A histidine, the only one at this binding site, sits in a loop leading into a β-strand of the target, a DUF6894 domain-containing protein from Methylobacterium. Beside that strand, a helix offers hydrophobic and charged side chains. The structures and binding changes described here are a computational model's predictions, not observations.

Target sequence: MPRYFIDTVDHVAVRDDEGTVLPDRAALRDLLRRTLTALLHDEGEETGVNDFTARAYDEDGRLVMLARASFHVVDP

Starting minibinder, 86 residues: MSEEDVEELLRAVRKVMRIAEIPREGIPADEVVFPYTIEAPGFTADAVIRPEEDEVLADVRVRDREGNIYFLFLRKRPGEDSWRLE

Here is the predicted structure of the unmutated complex.
Amino acid sequence: MPRYFIDTVDHVAVRDDEGTVLPDRAALRDLLRRTLTALLHDEGEETGVNDFTARAYDEDGRLVMLARASFHVVDP
Amino acid sequence: MSEEDVEELLRAVRKVMRIAEIPREGIPADEVVFPYTIEAPGFTADAVIRPEEDEVLADVRVRDREGNIYFLFLRKRPGEDSWRLE
């Protein structure tokens, strides 16, 4: 089963040094989706822009998936 | 470290503690500890996160721009936004 290394970046870069073994790309996509939505939920103390990027790399160091999530409120 | 750097560090540690709580299907039995590297303009840190049944634990080693080393030990309940320093 492939191992993926996931970085998350907003203002501060966080790197997963051990990586996660997942059965396939669908599982990777689901993990990225769950990660970014959890971060958006937890960082919702302000009504401003929250923007998170997650990048997944394989064991060869290749970028295999990139995900972004953001939430924006515009006051009239 | 400045107060702004400390606040950013604590936010980053809270983020990694939350990420470590996310269930991963197909996880090998030996993946009970999650090491993270945190890089920010004012500091770098190495965090080891241990999610447990009743709490999430974090051991953090921080280096600021001047080379000073700090250690933090934090814990919180799973799924909660609050934590405490030890």

The binder's first strand pairs with target Ala13, Arg15 and Asp17 through backbone hydrogen bonds. Its first helix reaches from that histidine, His11, across target Val14 to the target helix. Every swap is in the binder, and each design is compared with the parent sequence, the best so far.

Is complex formation predicted to be favoured or disfavoured by Val16→Trp + Ile38→Val? Disfavoured. In the binder's helix, Trp16 keeps valine's contact with target Val14 and reaches target Asp16, but binder Tyr36 loses Val14, suggesting crowding. Strand position 38 only grazes the target either way.

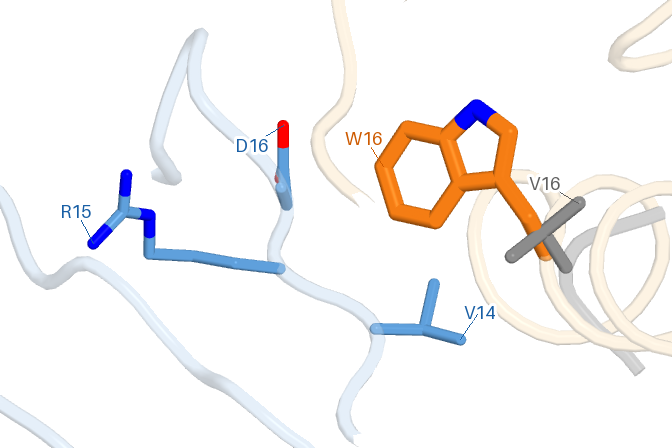
Val16→Trp beside target Val14, Arg15 and Asp16, with the old side chain gray, the new one orange and the target's residues blue. In every panel, a dashed line is a polar contact in that particular model; the discussion ignores those that don't recur across predictions.

Where does Val33→Leu + Tyr36→Asn stand against the parent sequence in predicted binding? Far behind, and the model cannot place it reliably. Binder Val33, in a loop, only brushes target Glu18, whereas Tyr36 lies against target Val14 and Asp16. Trading that broad ring for a small polar group is the likelier cause.

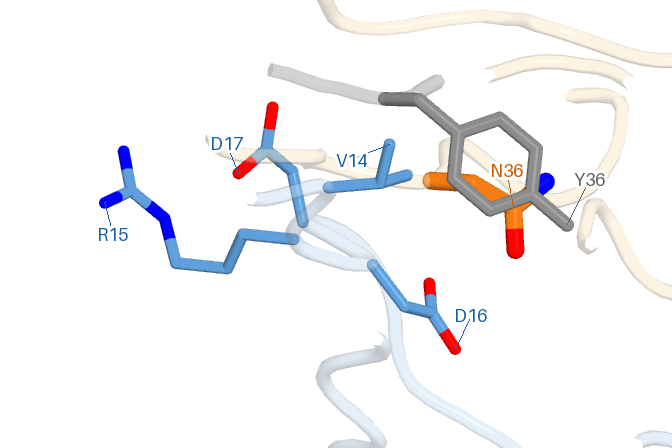
Tyr36→Asn, laid onto the parent's pose, near target Val14, Arg15, Asp16 and Asp17.

What happens to predicted binding with Pro23→Thr + Glu39→Ile? It rises sharply, making this the parent sequence. In the binder's helix, Thr23 meets target Thr20, and the backbone hydrogen bond to target Arg34 passes from position 23 to Ile22. On the strand, Ile39 keeps the backbone bond to target Ala13 but gives up a salt bridge to target Arg15. Removing proline may let the helix settle better, though neither swap is tested alone.

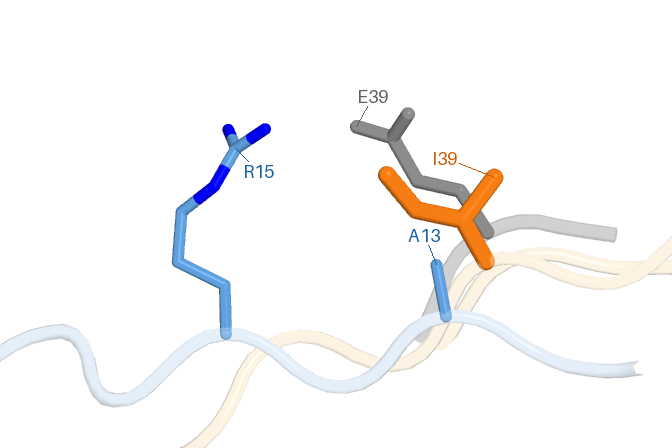
Glu39→Ile beside target Ala13 and Arg15.

Does Thr37→Leu + Pro41→Ile show enhanced predicted affinity? No, diminished. Binder Leu37 still pairs with target Arg15 but loses threonine's hydrogen bonds to target Asp17; leucine has no hydroxyl to offer a carboxylate. In the following loop, Ile41 loses proline's faint contact with target His11. Either could matter.

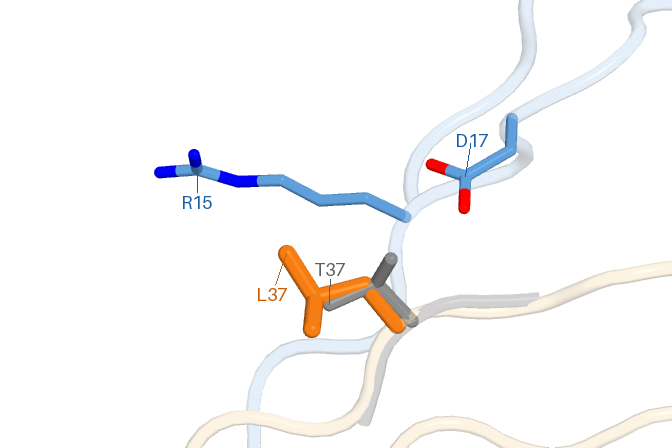
Thr37→Leu beside target Arg15 and Asp17.

Does the model favour complex formation with Ile39→Val + Asn68→Arg? It is about indifferent. Binder Val39 retains the bond to target Ala13, which needs only the backbone. Position 68, on another strand, has no lasting contact with the target before or after.

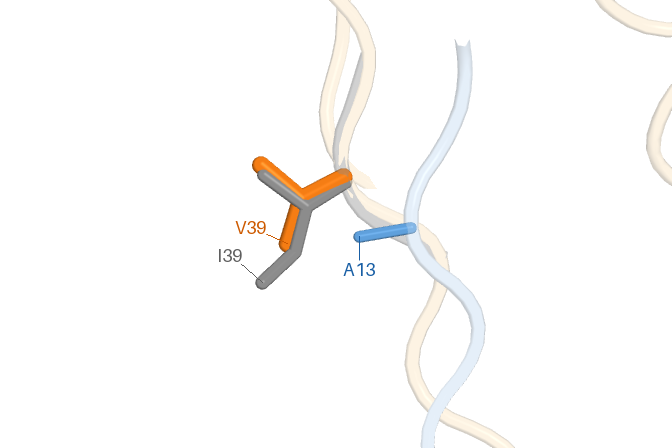
Ile39→Val beside target Ala13.

Where does Glu8→Ser + Ile27→Thr rank in predicted binding? About level with the parent. Ser8, in the binder's helix, loses glutamate's hydrogen bond to target His11, and loop residue Thr27 only skims target Thr20. The histidine bond appears dispensable here.

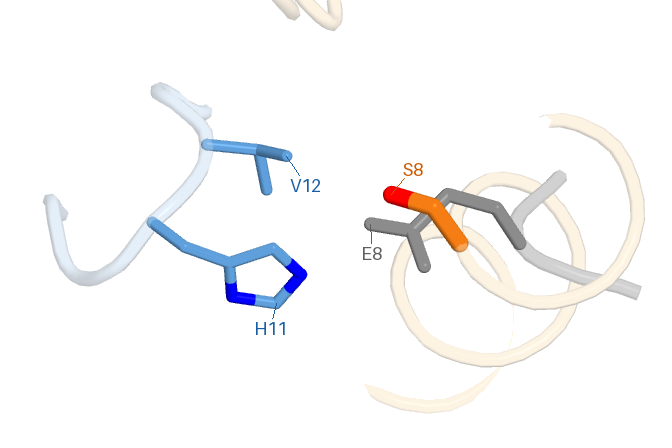
Glu8→Ser near target His11 and Val12.

What does Gly26→Leu + Pro35→Asp do to binding? It likely stays put. Leu26, in the binder's helix, gains contact with target Leu31 and Arg34. On the strand, Asp35 loses the backbone bond to target Asp17 and puts a negative charge near target Glu18. Gain and loss may cancel.

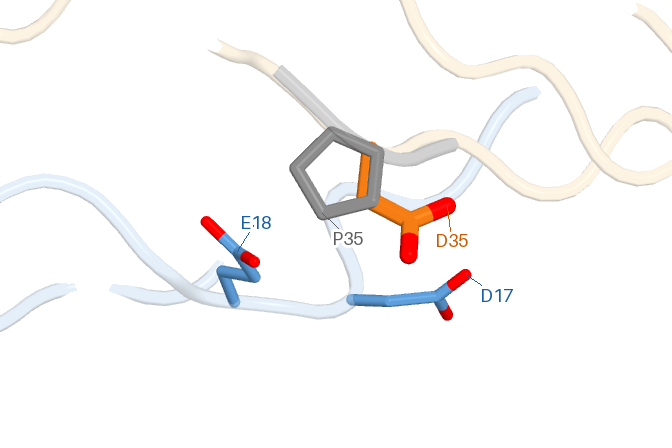
Pro35→Asp beside target Asp17 and Glu18.

Is affinity expected to be enhanced by Val16→Tyr + Ile27→Lys? No, greatly diminished. Binder Tyr16 still touches target Val14, but Lys27 loses isoleucine's light contacts with the target loop, and binder Ile22 leaves target Thr35. Both designs with a ring at 16 fall behind, hinting at limited room.

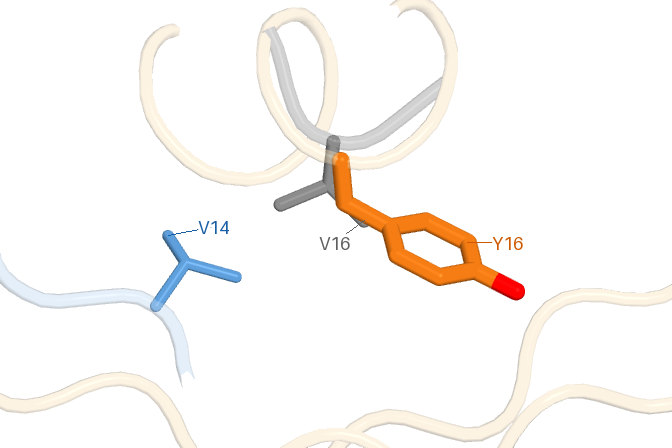
Val16→Tyr beside target Val14.

Is the modelled complex favoured or disfavoured by Glu8→Asn + Ile22→Thr? Disfavoured, despite new salt bridges from binder Arg14 to target Glu43 and Glu46. Asn8 loses the hydrogen bond to target His11, as the tolerated serine did. Thr22 keeps isoleucine's contacts with target Arg34 and Thr35, but may cover them less well, being smaller and more polar.

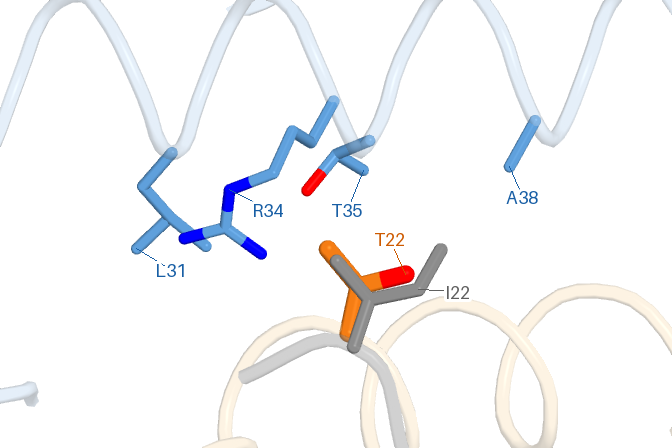
Ile22→Thr among target Leu31, Arg34, Thr35 and Ala38.

Where does the model put Glu25→Phe + Tyr36→Pro for binding? Far behind the parent, with no trustworthy placement. Glu25, in the binder's helix, only grazes target Arg34. Proline at 36 removes the ring covering target Val14 and lacks the backbone NH that strands use for pairing. Both replacements of Tyr36 point to its importance, although each has a companion swap.

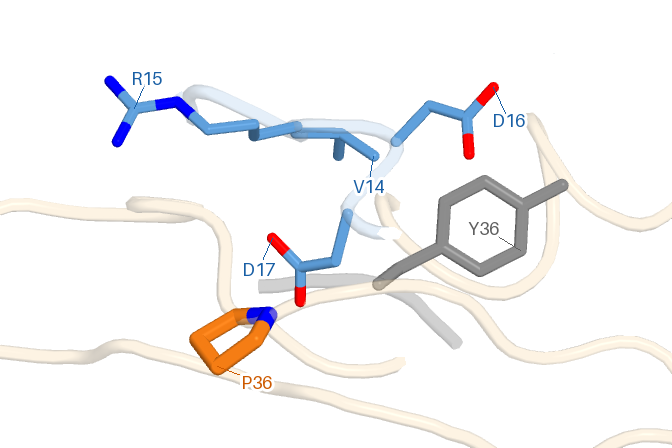
Tyr36→Pro, laid onto the parent's pose, near target Val14, Arg15, Asp16 and Asp17.

What happens to binding with Ile38→Val + Ile39→Leu? It likely goes down. Binder Val38 remains marginal to the interface and Leu39 still bonds to target Ala13, so the local contacts explain little. Farther away, binder Ile22 loses its bond to target Arg34, but that also happens in designs that hold level.

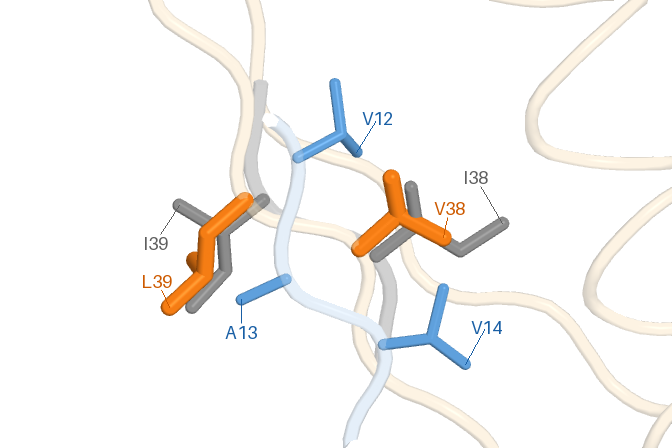
Ile38→Val + Ile39→Leu beside target Val12, Ala13 and Val14.

Does Glu8→Asp + Pro41→Ile enhance computed affinity? No, it diminishes it greatly. Both binder positions lose touch with target His11, and binder Ile19 separates from target Leu39. Aspartate is shorter than glutamate and less suited to helices, while losing proline may loosen the loop.

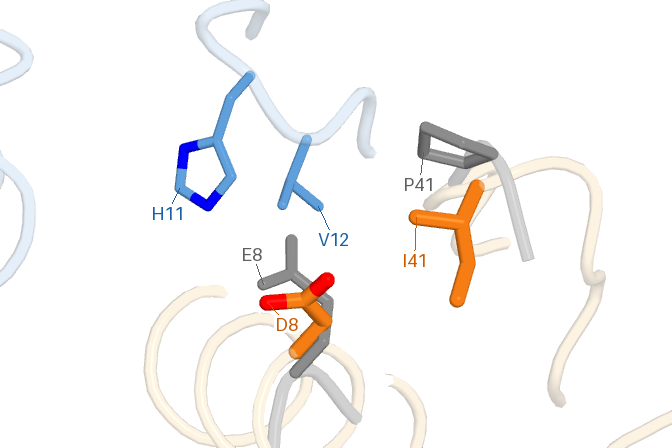
Glu8→Asp + Pro41→Ile near target His11 and Val12.

Is complex formation predicted to gain or suffer from Ile27→Val + Ile38→Phe? It suffers greatly. Binder Val27 slips off the target loop, while Phe38 presses against target Val14. An added contact need not help: this ring may crowd a spot already occupied by binder Val16 and Tyr36.

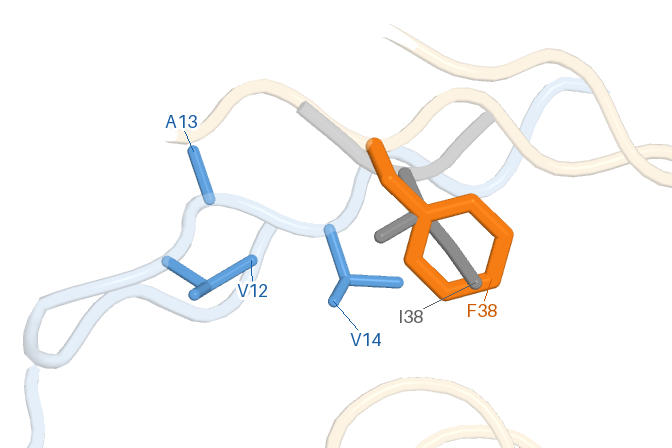
Ile38→Phe beside target Val12, Ala13 and Val14.

Where does Ile22→Tyr + Pro35→Glu stand in predicted binding? Far behind the parent. Binder Tyr22 touches target Ala38 but abandons target Arg34 and Thr35, suggesting that the ring fits poorly. Glu35 pairs through its backbone with target Asp17 and Glu18, yet brings like charges together. Since aspartate there appeared tolerable, suspicion leans toward the tyrosine.

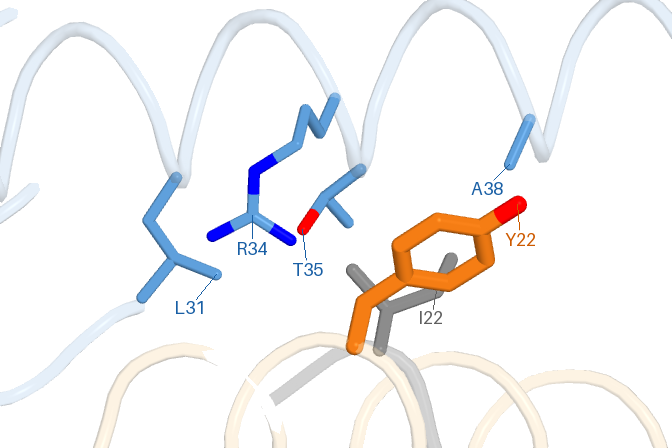
Ile22→Tyr among target Leu31, Arg34, Thr35 and Ala38.

How does binding respond to Lys15→His + Glu25→Arg? It likely drops. In the binder's helix, His15 gains contacts with target Glu43 and Phe52 but loses lysine's salt bridge to target Asp10 and hydrogen bond to the target Val12 backbone. Arg25 places a positive charge near target Arg34. Both swaps plausibly worsen the charge match.

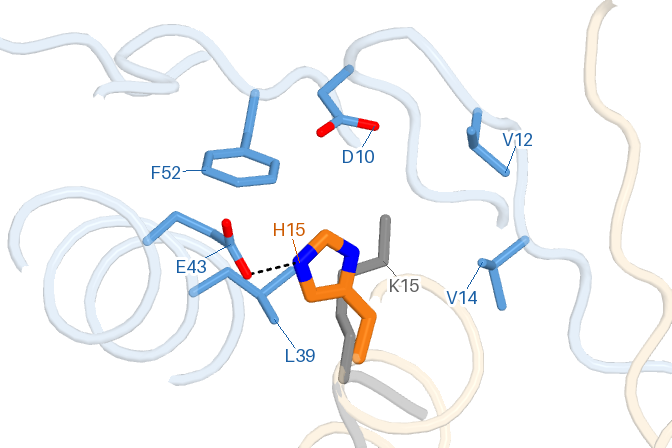
Lys15→His among target Asp10, Val12, Val14, Leu39, Glu43 and Phe52.

Does Ala12→Ile + Arg18→Ile show enhanced predicted affinity? No, comparable. Along the binder's helix, Ile12 rests on target Val12, and Ile18 exchanges a salt bridge with target Asp42 for packing against that residue and target Leu39. Binder Arg14 takes over the bridge, perhaps compensating.

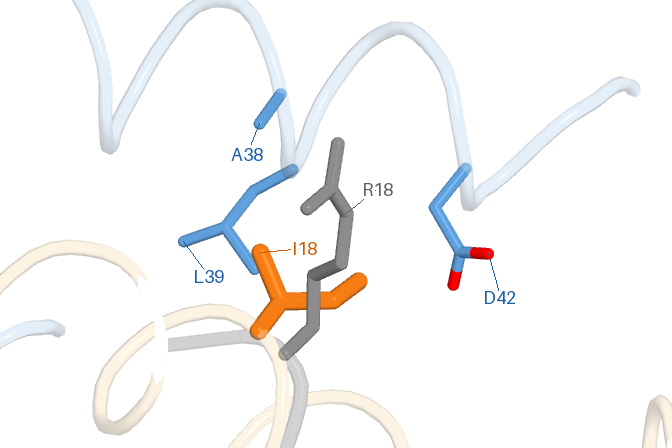
Arg18→Ile beside target Ala38, Leu39 and Asp42.

Is complex formation favoured or disfavoured by Pro28→Lys + Pro41→Leu? Strongly disfavoured, the model predicts. Neither new loop residue holds a contact with the target, and binder Glu8 loses its bond to target His11. The cost may be indirect, since prolines restrain loop shape. All three designs lacking Pro41 fall behind.

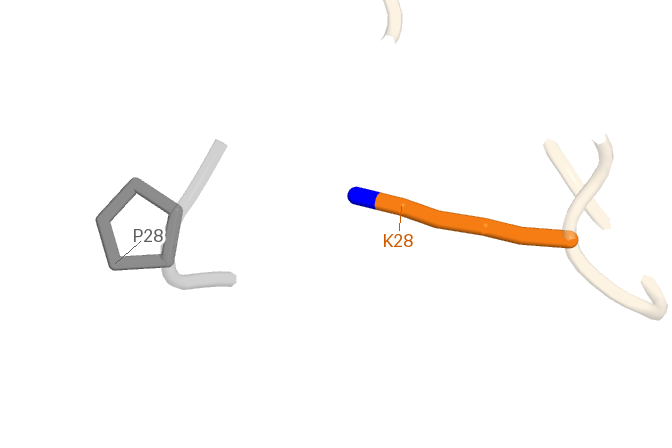
Pro28→Lys, with the old binder laid onto the new pose and no target residue near enough to draw.

Where does Pro35→Leu + Ile39→Glu stand in predicted binding? Ahead of the parent, so it is carried forward. Binder Leu35 keeps proline's backbone bond to target Asp17 and its packing against target Asp17 and Glu18, and may suit a strand better. Glu39 restores the salt bridge to target Arg15. Binder Ile19 and Thr23 also gain contacts with target Thr35 and Leu31, respectively. The credit cannot be divided between the swaps.

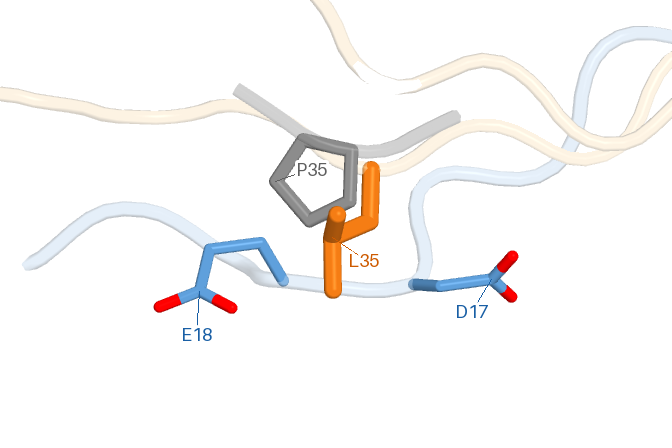
Pro35→Leu beside target Asp17 and Glu18.

That design is the best overall, with a confidently modelled interface and predicted binding far better than the start's. Because position 39 has returned to glutamate, the net change is just Pro23→Thr + Pro35→Leu.

Final sequence: MSEEDVEELLRAVRKVMRIAEITREGIPADEVVFLYTIEAPGFTADAVIRPEEDEVLADVRVRDREGNIYFLFLRKRPGEDSWRLE

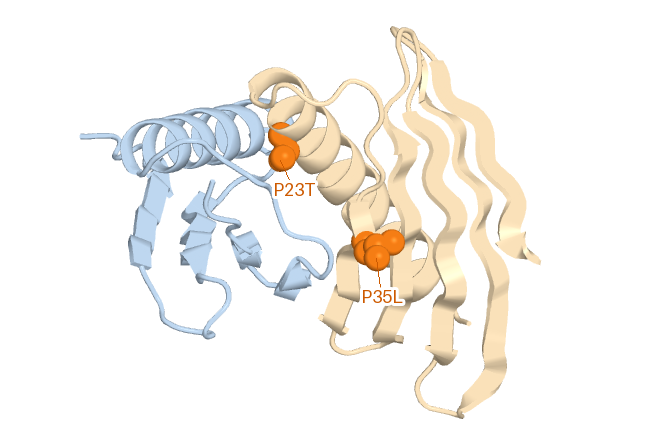
The whole final complex, target pale blue and binder pale orange, with side chains that differ from the start as orange spheres.

For this target, the predictions favour a binder strand paired with target Ala13, Arg15 and Asp17. It carries leucine at 35, an aromatic ring at 36 over target Val14, threonine at 37 for target Asp17, and isoleucine at 38. Position 39 accepts glutamate, which bridges to target Arg15, as well as isoleucine or valine.

Along the binder's helix, they favour a long positive side chain at 15 for target Asp10, compact valine at 16, isoleucines at 19 and 22 against the target helix, and threonine at 23 against target Thr20 and Leu31. Positions 12 and 18 seem more forgiving.

The swaps to avoid, each inferred from paired changes, are bulky rings at binder positions 16, 22 and 38, a positive charge facing target Arg34, and the loss of binder Tyr36 or the loop's Pro41.